# Design review of a minibinder against a transglycosylase SLT domain-containing protein

The target was a transglycosylase SLT domain-containing protein.

Target sequence: MHFTQFKELVVIPTLKYLDPEIPYSETAADLLMMTAAHESLRCRYIKQYQGPALGVFQMEPATEKDIFDNYLIYRAPLLNKIKALMSEQDNQLIVNLGYATAMARVHYFRDHKALPLQNEDNYSAYIESLGDYAKRVYNTKEGKATPARYVTDYENWKADLY

Starting binder sequence: MSIFEKWGLSDKDIDELVELAKKRFPEASKEDLKKALEIALKYLEDGVNVEDYKDELVGRVVNAGYDIQPEKAKKQ

The two are predicted to dock like this:
């Protein structure tokens, strides 16, 4: 997947669509790009080999169900925005990039901890904090990835425009 | 020391943030949104400028407000 095309044509428009229910930020866009960089190897895979994870953000059906049943059900404005992205086609996490992006953002937003602000003057501190955030929320303690792996996968994708 | 005093928020600052959250979540009481603001500030990184973070903070207050009063959220 082309880094700039995915960011500018899928991730940013989706996150702006979720605003104000989930506030847009440049950090949130970076976080989702970092997540896709690591979870699906730059959107190379849309389904986990021998596992349940689905789509470019590798969300498990159990996580998707938990988001609807235990979070969105209480938040009608956000729920309505999410439902408006969906079609009746099966496997929306696979076939619908906007929906998959929105659900990944919702998963992160369920965590109470604020996202770090972008810091051009101390980029290393910013991107390491973002890697820590991604590891903590998206890849649980039982996952084998490190925060540094999230950062490395993001940086490699960002540097490799091709 | 209150969490508001820790962050240097005046009563006017608190009222402004609660009003912004109330516009987003009208069914929630201002008392509950003030409690939600305390929760959101607890999870804010030390050294962050509240004014630069204001939009994210208001979204965090609304989100915490739903957690406090899920029955009110269902009516939306």
């Amino acid at each position: 997947m082309h880094f700039t095309q995915f960011k500018e044509l899928v991730v940013i428009p989706t996150l702006k669509y979720l605003d104000p229910e989930i506030p847009y930020s440049e950090t949130a866009a970076d976080l989702l790009m970092m997540t896709a960089a690591h979870e699906s190897l730059r959107c190379r895979y849309i389904k986990q080999y021998q596992g349940p994870a689905l789509g470019v953000f590798q969300m498990e059906p159990a996580t998707e169900k938990d988001i609807f049943d235990n979070y969105l059900i209480y938040r009608a404005p956000l729920l309505n925005k999410i439902k408006a992205l969906m079609s009746e086609q099966d496997n929306q996490l696979i076939v619908n990039l906007g929906y998959a992006t929105a659900m990944a953002r919702v998963h992160y937003f369920r965590d109470h901890k604020a996202l770090p602000l972008q810091n051009e003057d101390n980029y290393s501190a910013y991107i390491e904090s973002l890697g820590d955030y991604a590891k903590r929320v998206y890849n649980t303690k039982e996952g084998k990835a490190t925060p540094a792996r999230y950062v490395t996968d993001y940086e490699n994708w960002k540097a490799d425009l091709y | 020391m209150s969490i508001f005093e820790k962050w240097g928020l005046s009563d006017k600052d608190i009222d402004e943030l609660v009003e912004l959250a109330k516009k987003r979540f009208p069914e929630a009481s201002k008392e509950d949104l003030k409690k939600a603001l305390e929760i959101a500030l607890k999870y804010l990184e030390d050294g962050v400028n509240v004014e630069d973070y204001k939009d994210e903070l208001v979204g965090r207050v609304v989100n915490a407000g739903y957690d406090i009063q899920p029955e009110k959220a269902k009516k939306q």

All structures and binding effects described here were computed, and none was measured.

## Round 1: Y43H

The model output for Y43H was impaired binding, so the starting design remained the running best. In binder helix 3, histidine lay against target H112 just as tyrosine had. Nearby, target A114 exchanged its contact with binder Y53 for one with binder R60. The smaller, more polar ring may have been a poorer partner for H112.

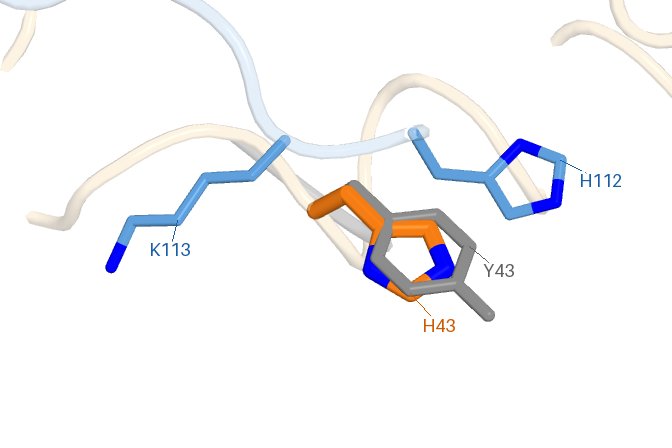
Y43H beside target H112 and K113, with the old side chain gray, the new one orange and target residues blue. Each close-up shows one of several predicted models, with close polar atoms joined by dashes; only those that persist from model to model count as bonds in the text.

## Round 2: N63I and P70Q

This pair was annotated as strongly affinity-reducing in the prediction and was dropped. In binder helix 4, N63 had hydrogen-bonded to target Y71, R75 and the F109 backbone, while P70 rested on target Y74. The variant could not be placed reliably. Isoleucine's side chain cannot form hydrogen bonds, a plausible cause, although neither substitution was tested alone.

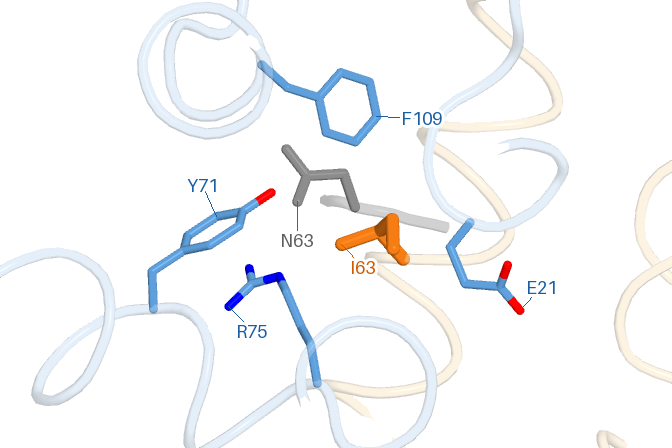
N63I with target E21, Y71, R75 and F109.

## Round 3: P70Y

Following P70Y, the binder was predicted to bind more strongly, and this design became the running best. Both residues contacted target Y74. Tyrosine probably offered that ring a broader surface, and removing a proline may also have steadied binder helix 4.

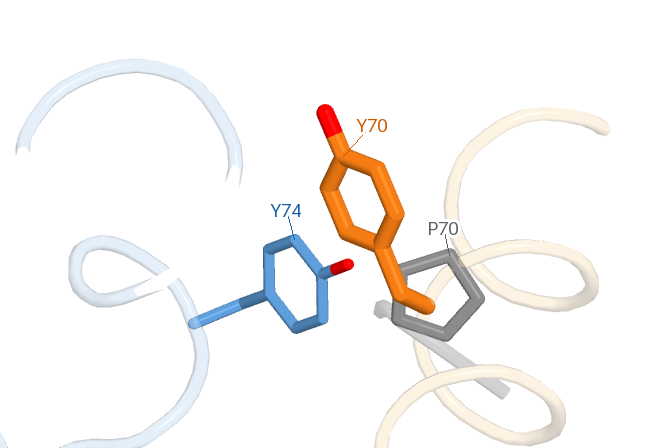
P70Y beside target Y74.

## Round 4: G47K and Y53K

G47K with Y53K was likely a large setback and was not kept. Binder loop position 47 had no lasting target contact in either form. In helix 4, Y53 had leaned on target A114 and hydrogen-bonded to the L115 backbone. Lysine kept a bond to that backbone but lay against target L117. A charge may have suited this nonpolar patch poorly, or the binder loop may have needed glycine's flexibility.

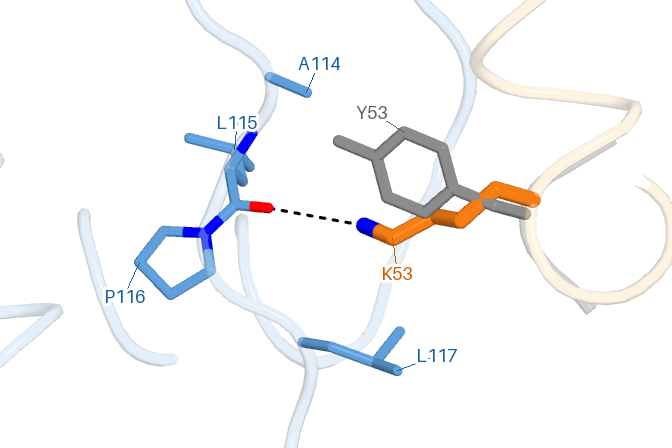
Y53K with target A114, L115, P116 and L117.

## Round 5: Y43F

The thing to know about Y43F is that it left the predicted interaction about the same, so Y43 stayed. Phenylalanine still met target H112, although the main-chain hydrogen bond to target A114 was no longer seen. The tyrosine hydroxyl therefore appeared dispensable.

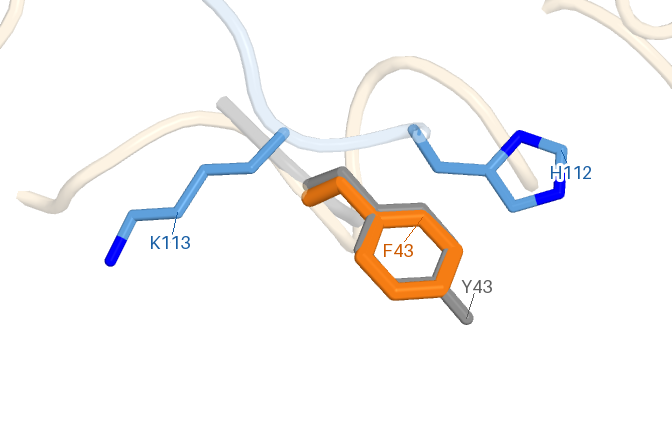
Y43F beside target H112 and K113.

## Round 6: Y53L

For Y53L, the model returned essentially unaltered binding, and the running best kept Y53. Leucine gave up the contact with target A114 and the bond to the L115 backbone, settling against L117. Binder D52 also reached target L117, and binder E56 reached A114, which may have offset the losses.

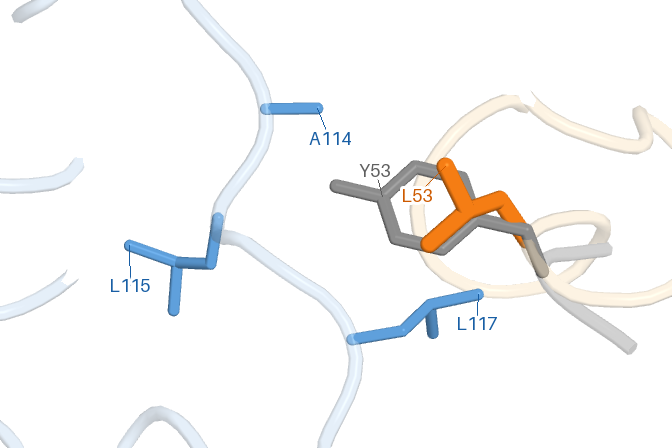
Y53L with target A114, L115 and L117.

## Round 7: G59L and Y66E

The prediction marked this pair as sharply affinity-reducing, and it was discarded. In binder helix 4, G59 had grazed target P23 and F109, while Y66 lay across target Y74 and R75. No dependable bound arrangement emerged for the variant. Leucine may have crowded a close approach, or glutamate may have failed to replace the aromatic surface.

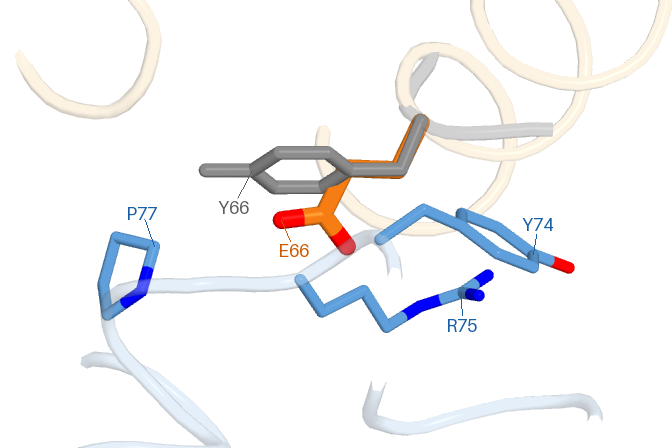
Y66E, with the variant laid onto the earlier design's pose, near target Y74, R75 and P77.

## Round 8: Y43D

Following Y43D, the binder was expected to bind more weakly, and the running best stood. Aspartate still touched target H112, but the main-chain bond to target A114 disappeared. Phenylalanine had lost that bond without penalty, so the better explanation was a preference for a large, mostly nonpolar ring, which neither aspartate nor histidine supplied.

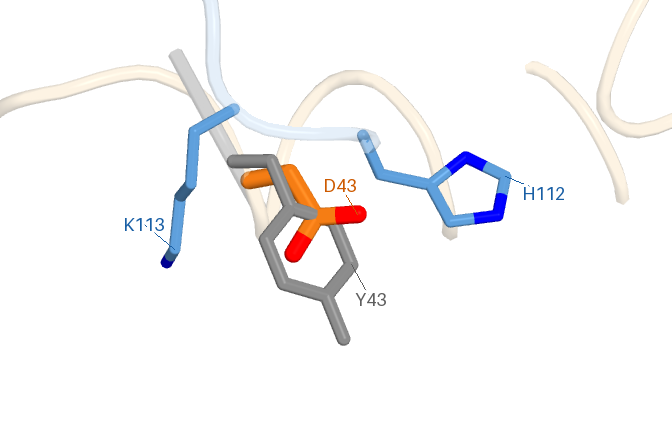
Y43D beside target H112 and K113.

## Round 9: E27G and Y70K

E27G with Y70K was likely a wash, and neither was carried forward. Binder loop position 27 had no persistent target contact before or after, while K70 lay against target Y74 as tyrosine had. Lysine's long aliphatic stem may have stood in for the ring, though a compensating effect of E27G could not be excluded.

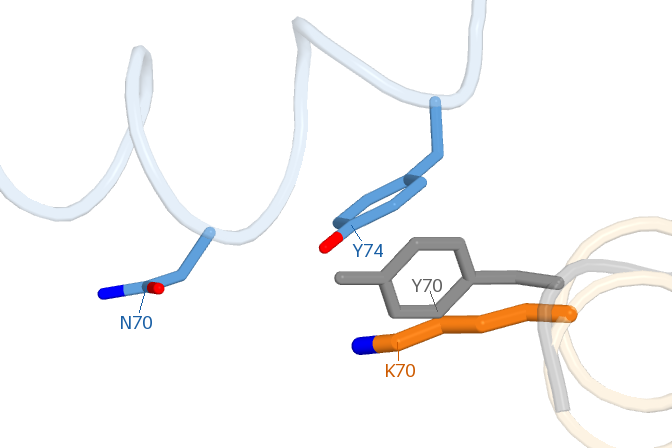
Y70K with target N70 and Y74.

## Round 10: Y53E and G59E

The main point about this pair is that it greatly weakened the modelled interaction, so it was rejected. Binder Y53 had engaged target A114 and L115, and G59 had sat close to target P23 and F109. The variant had no trustworthy placement. Either carboxylate could have been costly to bury against these nonpolar residues, and position 59 may have lacked room.

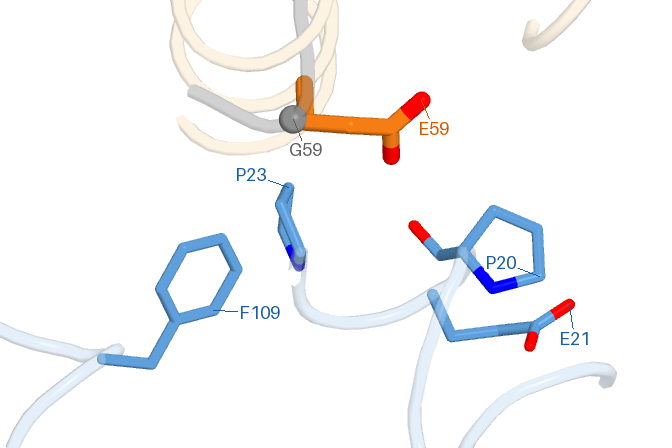
G59E with target P20, E21, P23 and F109.

## Round 11: W7Y and V58I

The model output for W7Y with V58I was improved binding, and both entered the running best. Neither binder position, 7 in helix 1 or 58 in helix 4, held a consistent target contact before or after. However, binder Y53 gained contact with target L115 and a hydrogen bond to the L117 backbone, and binder E56 met target A114. The pair may have acted indirectly by adjusting the binder's own packing.

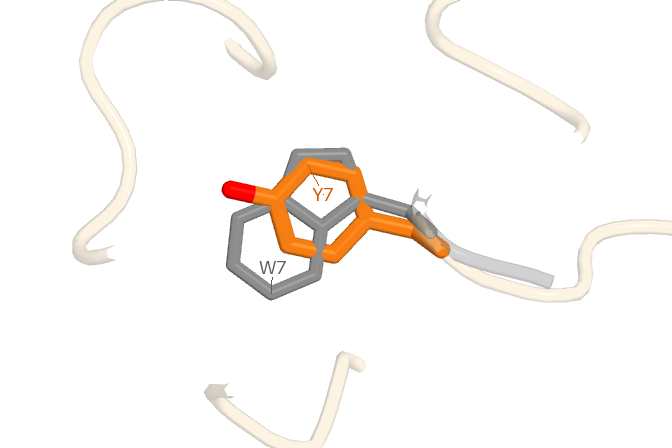
W7Y, with no target residue near enough to be drawn.

## Round 12: E45P and A64V

The computed annotation for this pair was affinity-enhancing, and both joined the running best. In a binder loop, E45 had brushed target P116, whereas proline brushed A114 and L115. In helix 4, V64 lightly touched target H112, where alanine had made no regular contact. Binder Y53 lost its packing against target L115. These small shifts did not explain the gain, though a stiffer loop was one possibility.

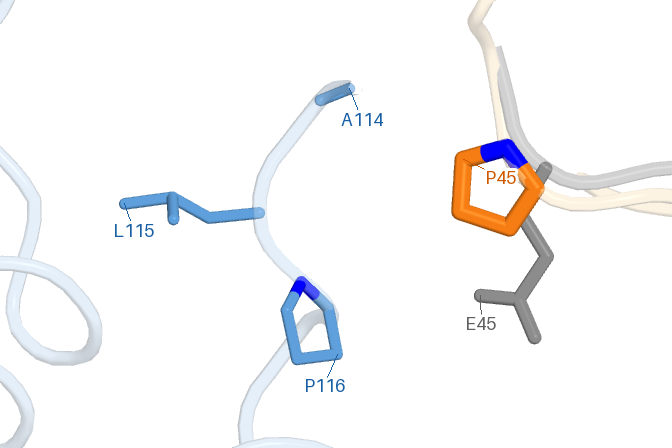
E45P with target A114, L115 and P116.

## Round 13: D52M and R60H

Following these helix 4 substitutions, predicted binding was weaker, and neither was kept. Binder R60 had rested on target F109 and A114 and hydrogen-bonded to the backbones of D111, H112 and K113. Histidine touched F109 and H112 without those bonds, although binder N63 gained one to the F109 backbone. Binder position 52 lost its faint contact with target L117. Arginine's reach and hydrogen bonding probably outweighed its closeness to the like-charged target R105.

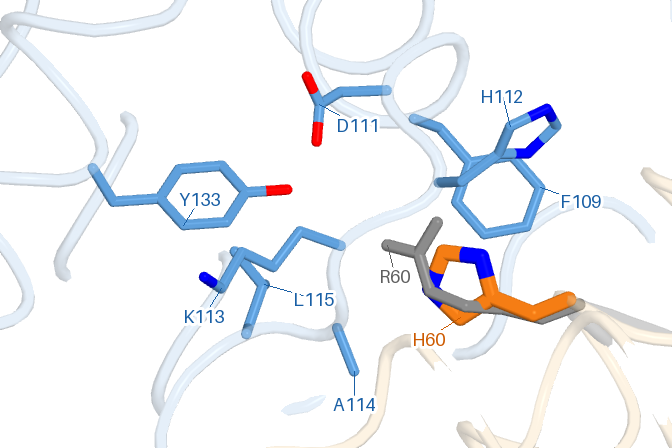
R60H with target F109, D111 through L115, and Y133.

## Round 14: D67K and Y70P

D67K with Y70P was likely a major setback and was set aside. In binder helix 4, D67 had formed a salt bridge with target R75 and a hydrogen bond with target Y74. Lysine instead contacted and hydrogen-bonded to target H112. Binder P70 still met target Y74, but binder Y66 lost that contact as binder K74 gained it. Both the charge reversal and the undoing of round 3 could have contributed.

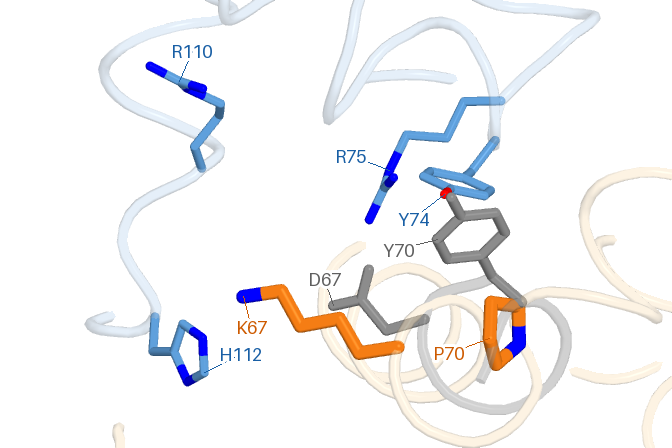
D67K and Y70P with target Y74, R75, R110 and H112.

## Round 15: Y43V and R60Y

What mattered about this pair is that it severely weakened the predicted interaction, leaving the running best unchanged. Binder V43 preserved tyrosine's contacts with target H112, K113 and A114. Binder Y60 still covered target F109 and A114 but lost arginine's backbone hydrogen bonds. Binder Y53 also lost its bond to target L117, and binder E56 let go of A114 and L115. The contacts pointed toward R60Y, without clearing the smaller valine.

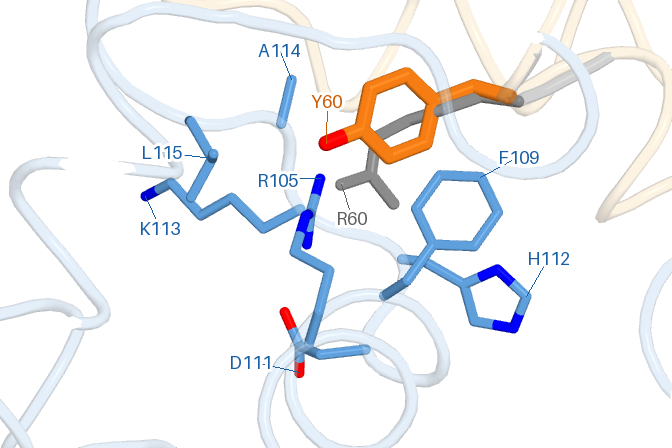
R60Y with target R105, F109 and D111 through L115.

## Round 16: R24M and D67P

The model reported heavily impaired binding for this pair, which was dropped. In binder helix 2, M24 stayed against target P20 but lost arginine's hydrogen bond to its backbone. Binder P67 only skimmed target R75, forfeiting the salt bridge and the bond to target Y74. The lost polar contacts were plausible causes, and proline may also have distorted helix 4.

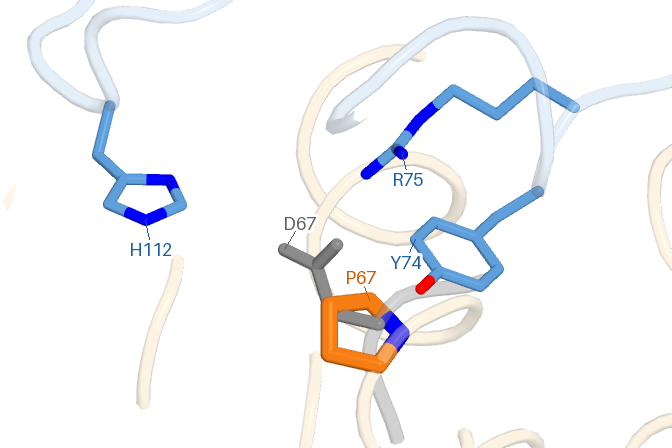
D67P with target Y74, R75 and H112.

## Round 17: D55F and G59F

This pair was computed to be strongly affinity-reducing and was not adopted. In binder helix 4, D55 and G59 had both been in glancing contact with target P23, and G59 also with F109. The variant's position on the target was too uncertain to interpret. The added rings may have been too bulky for the gap.

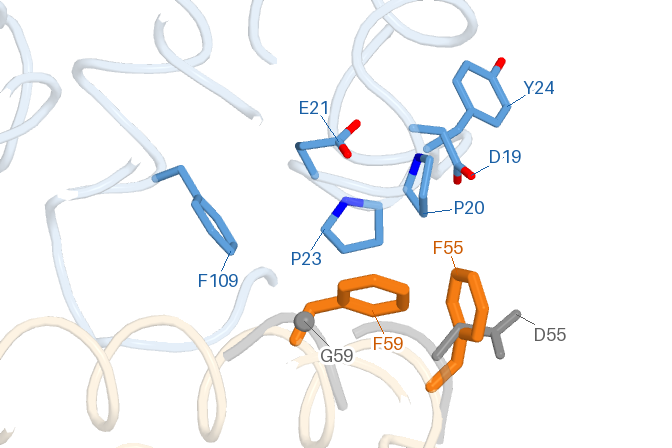
G59F and D55F with target D19, P20, E21, P23, Y24 and F109.

## The final design

The overall best design came from round 12 and carried W7Y, E45P, V58I, A64V and P70Y. It was predicted to be far better than the start, with a confidently modelled interface.

Final binder sequence: MSIFEKYGLSDKDIDELVELAKKRFPEASKEDLKKALEIALKYLPDGVNVEDYKDELIGRVVNVGYDIQYEKAKKQ

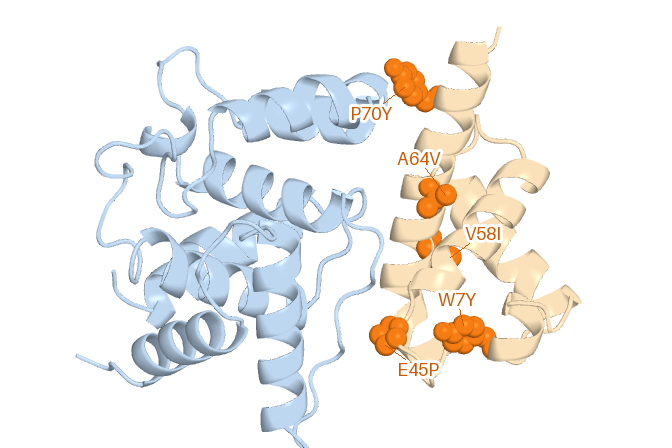
The final complex, with the target pale blue, the binder pale orange and side chains that differ from the start as orange spheres.

## What the predictions favored

The predictions favored an interface carried mainly by binder helix 4, with polar side chains matched to particular partners. Binder R60 bonded to the target backbone from D111 to K113, N63 to target Y71 and R75, and acidic D67 to target Y74 and R75. From helix 2, R24 bonded to the backbone of target P20. Every variant that replaced one of these fared worse, though always alongside another substitution.

Around these anchors, the predictions favored side chains with ample nonpolar surface. Binder position 43 suited tyrosine or phenylalanine against target H112, and position 53 suited tyrosine or leucine along target A114 to L117. Binder Y66 covered target Y74 and R75, and position 70 did better with tyrosine than proline, with lysine apparently tolerated. The pairs W7Y with V58I and E45P with A64V helped despite little or no direct contact.

The predictions argued against histidine or aspartate at binder position 43. On the less certain evidence of paired substitutions, they also argued against a charge at 53 or 66, lysine or proline at 67, and bulky replacements for glycine at 59, where the helix passed close to target P23 and F109.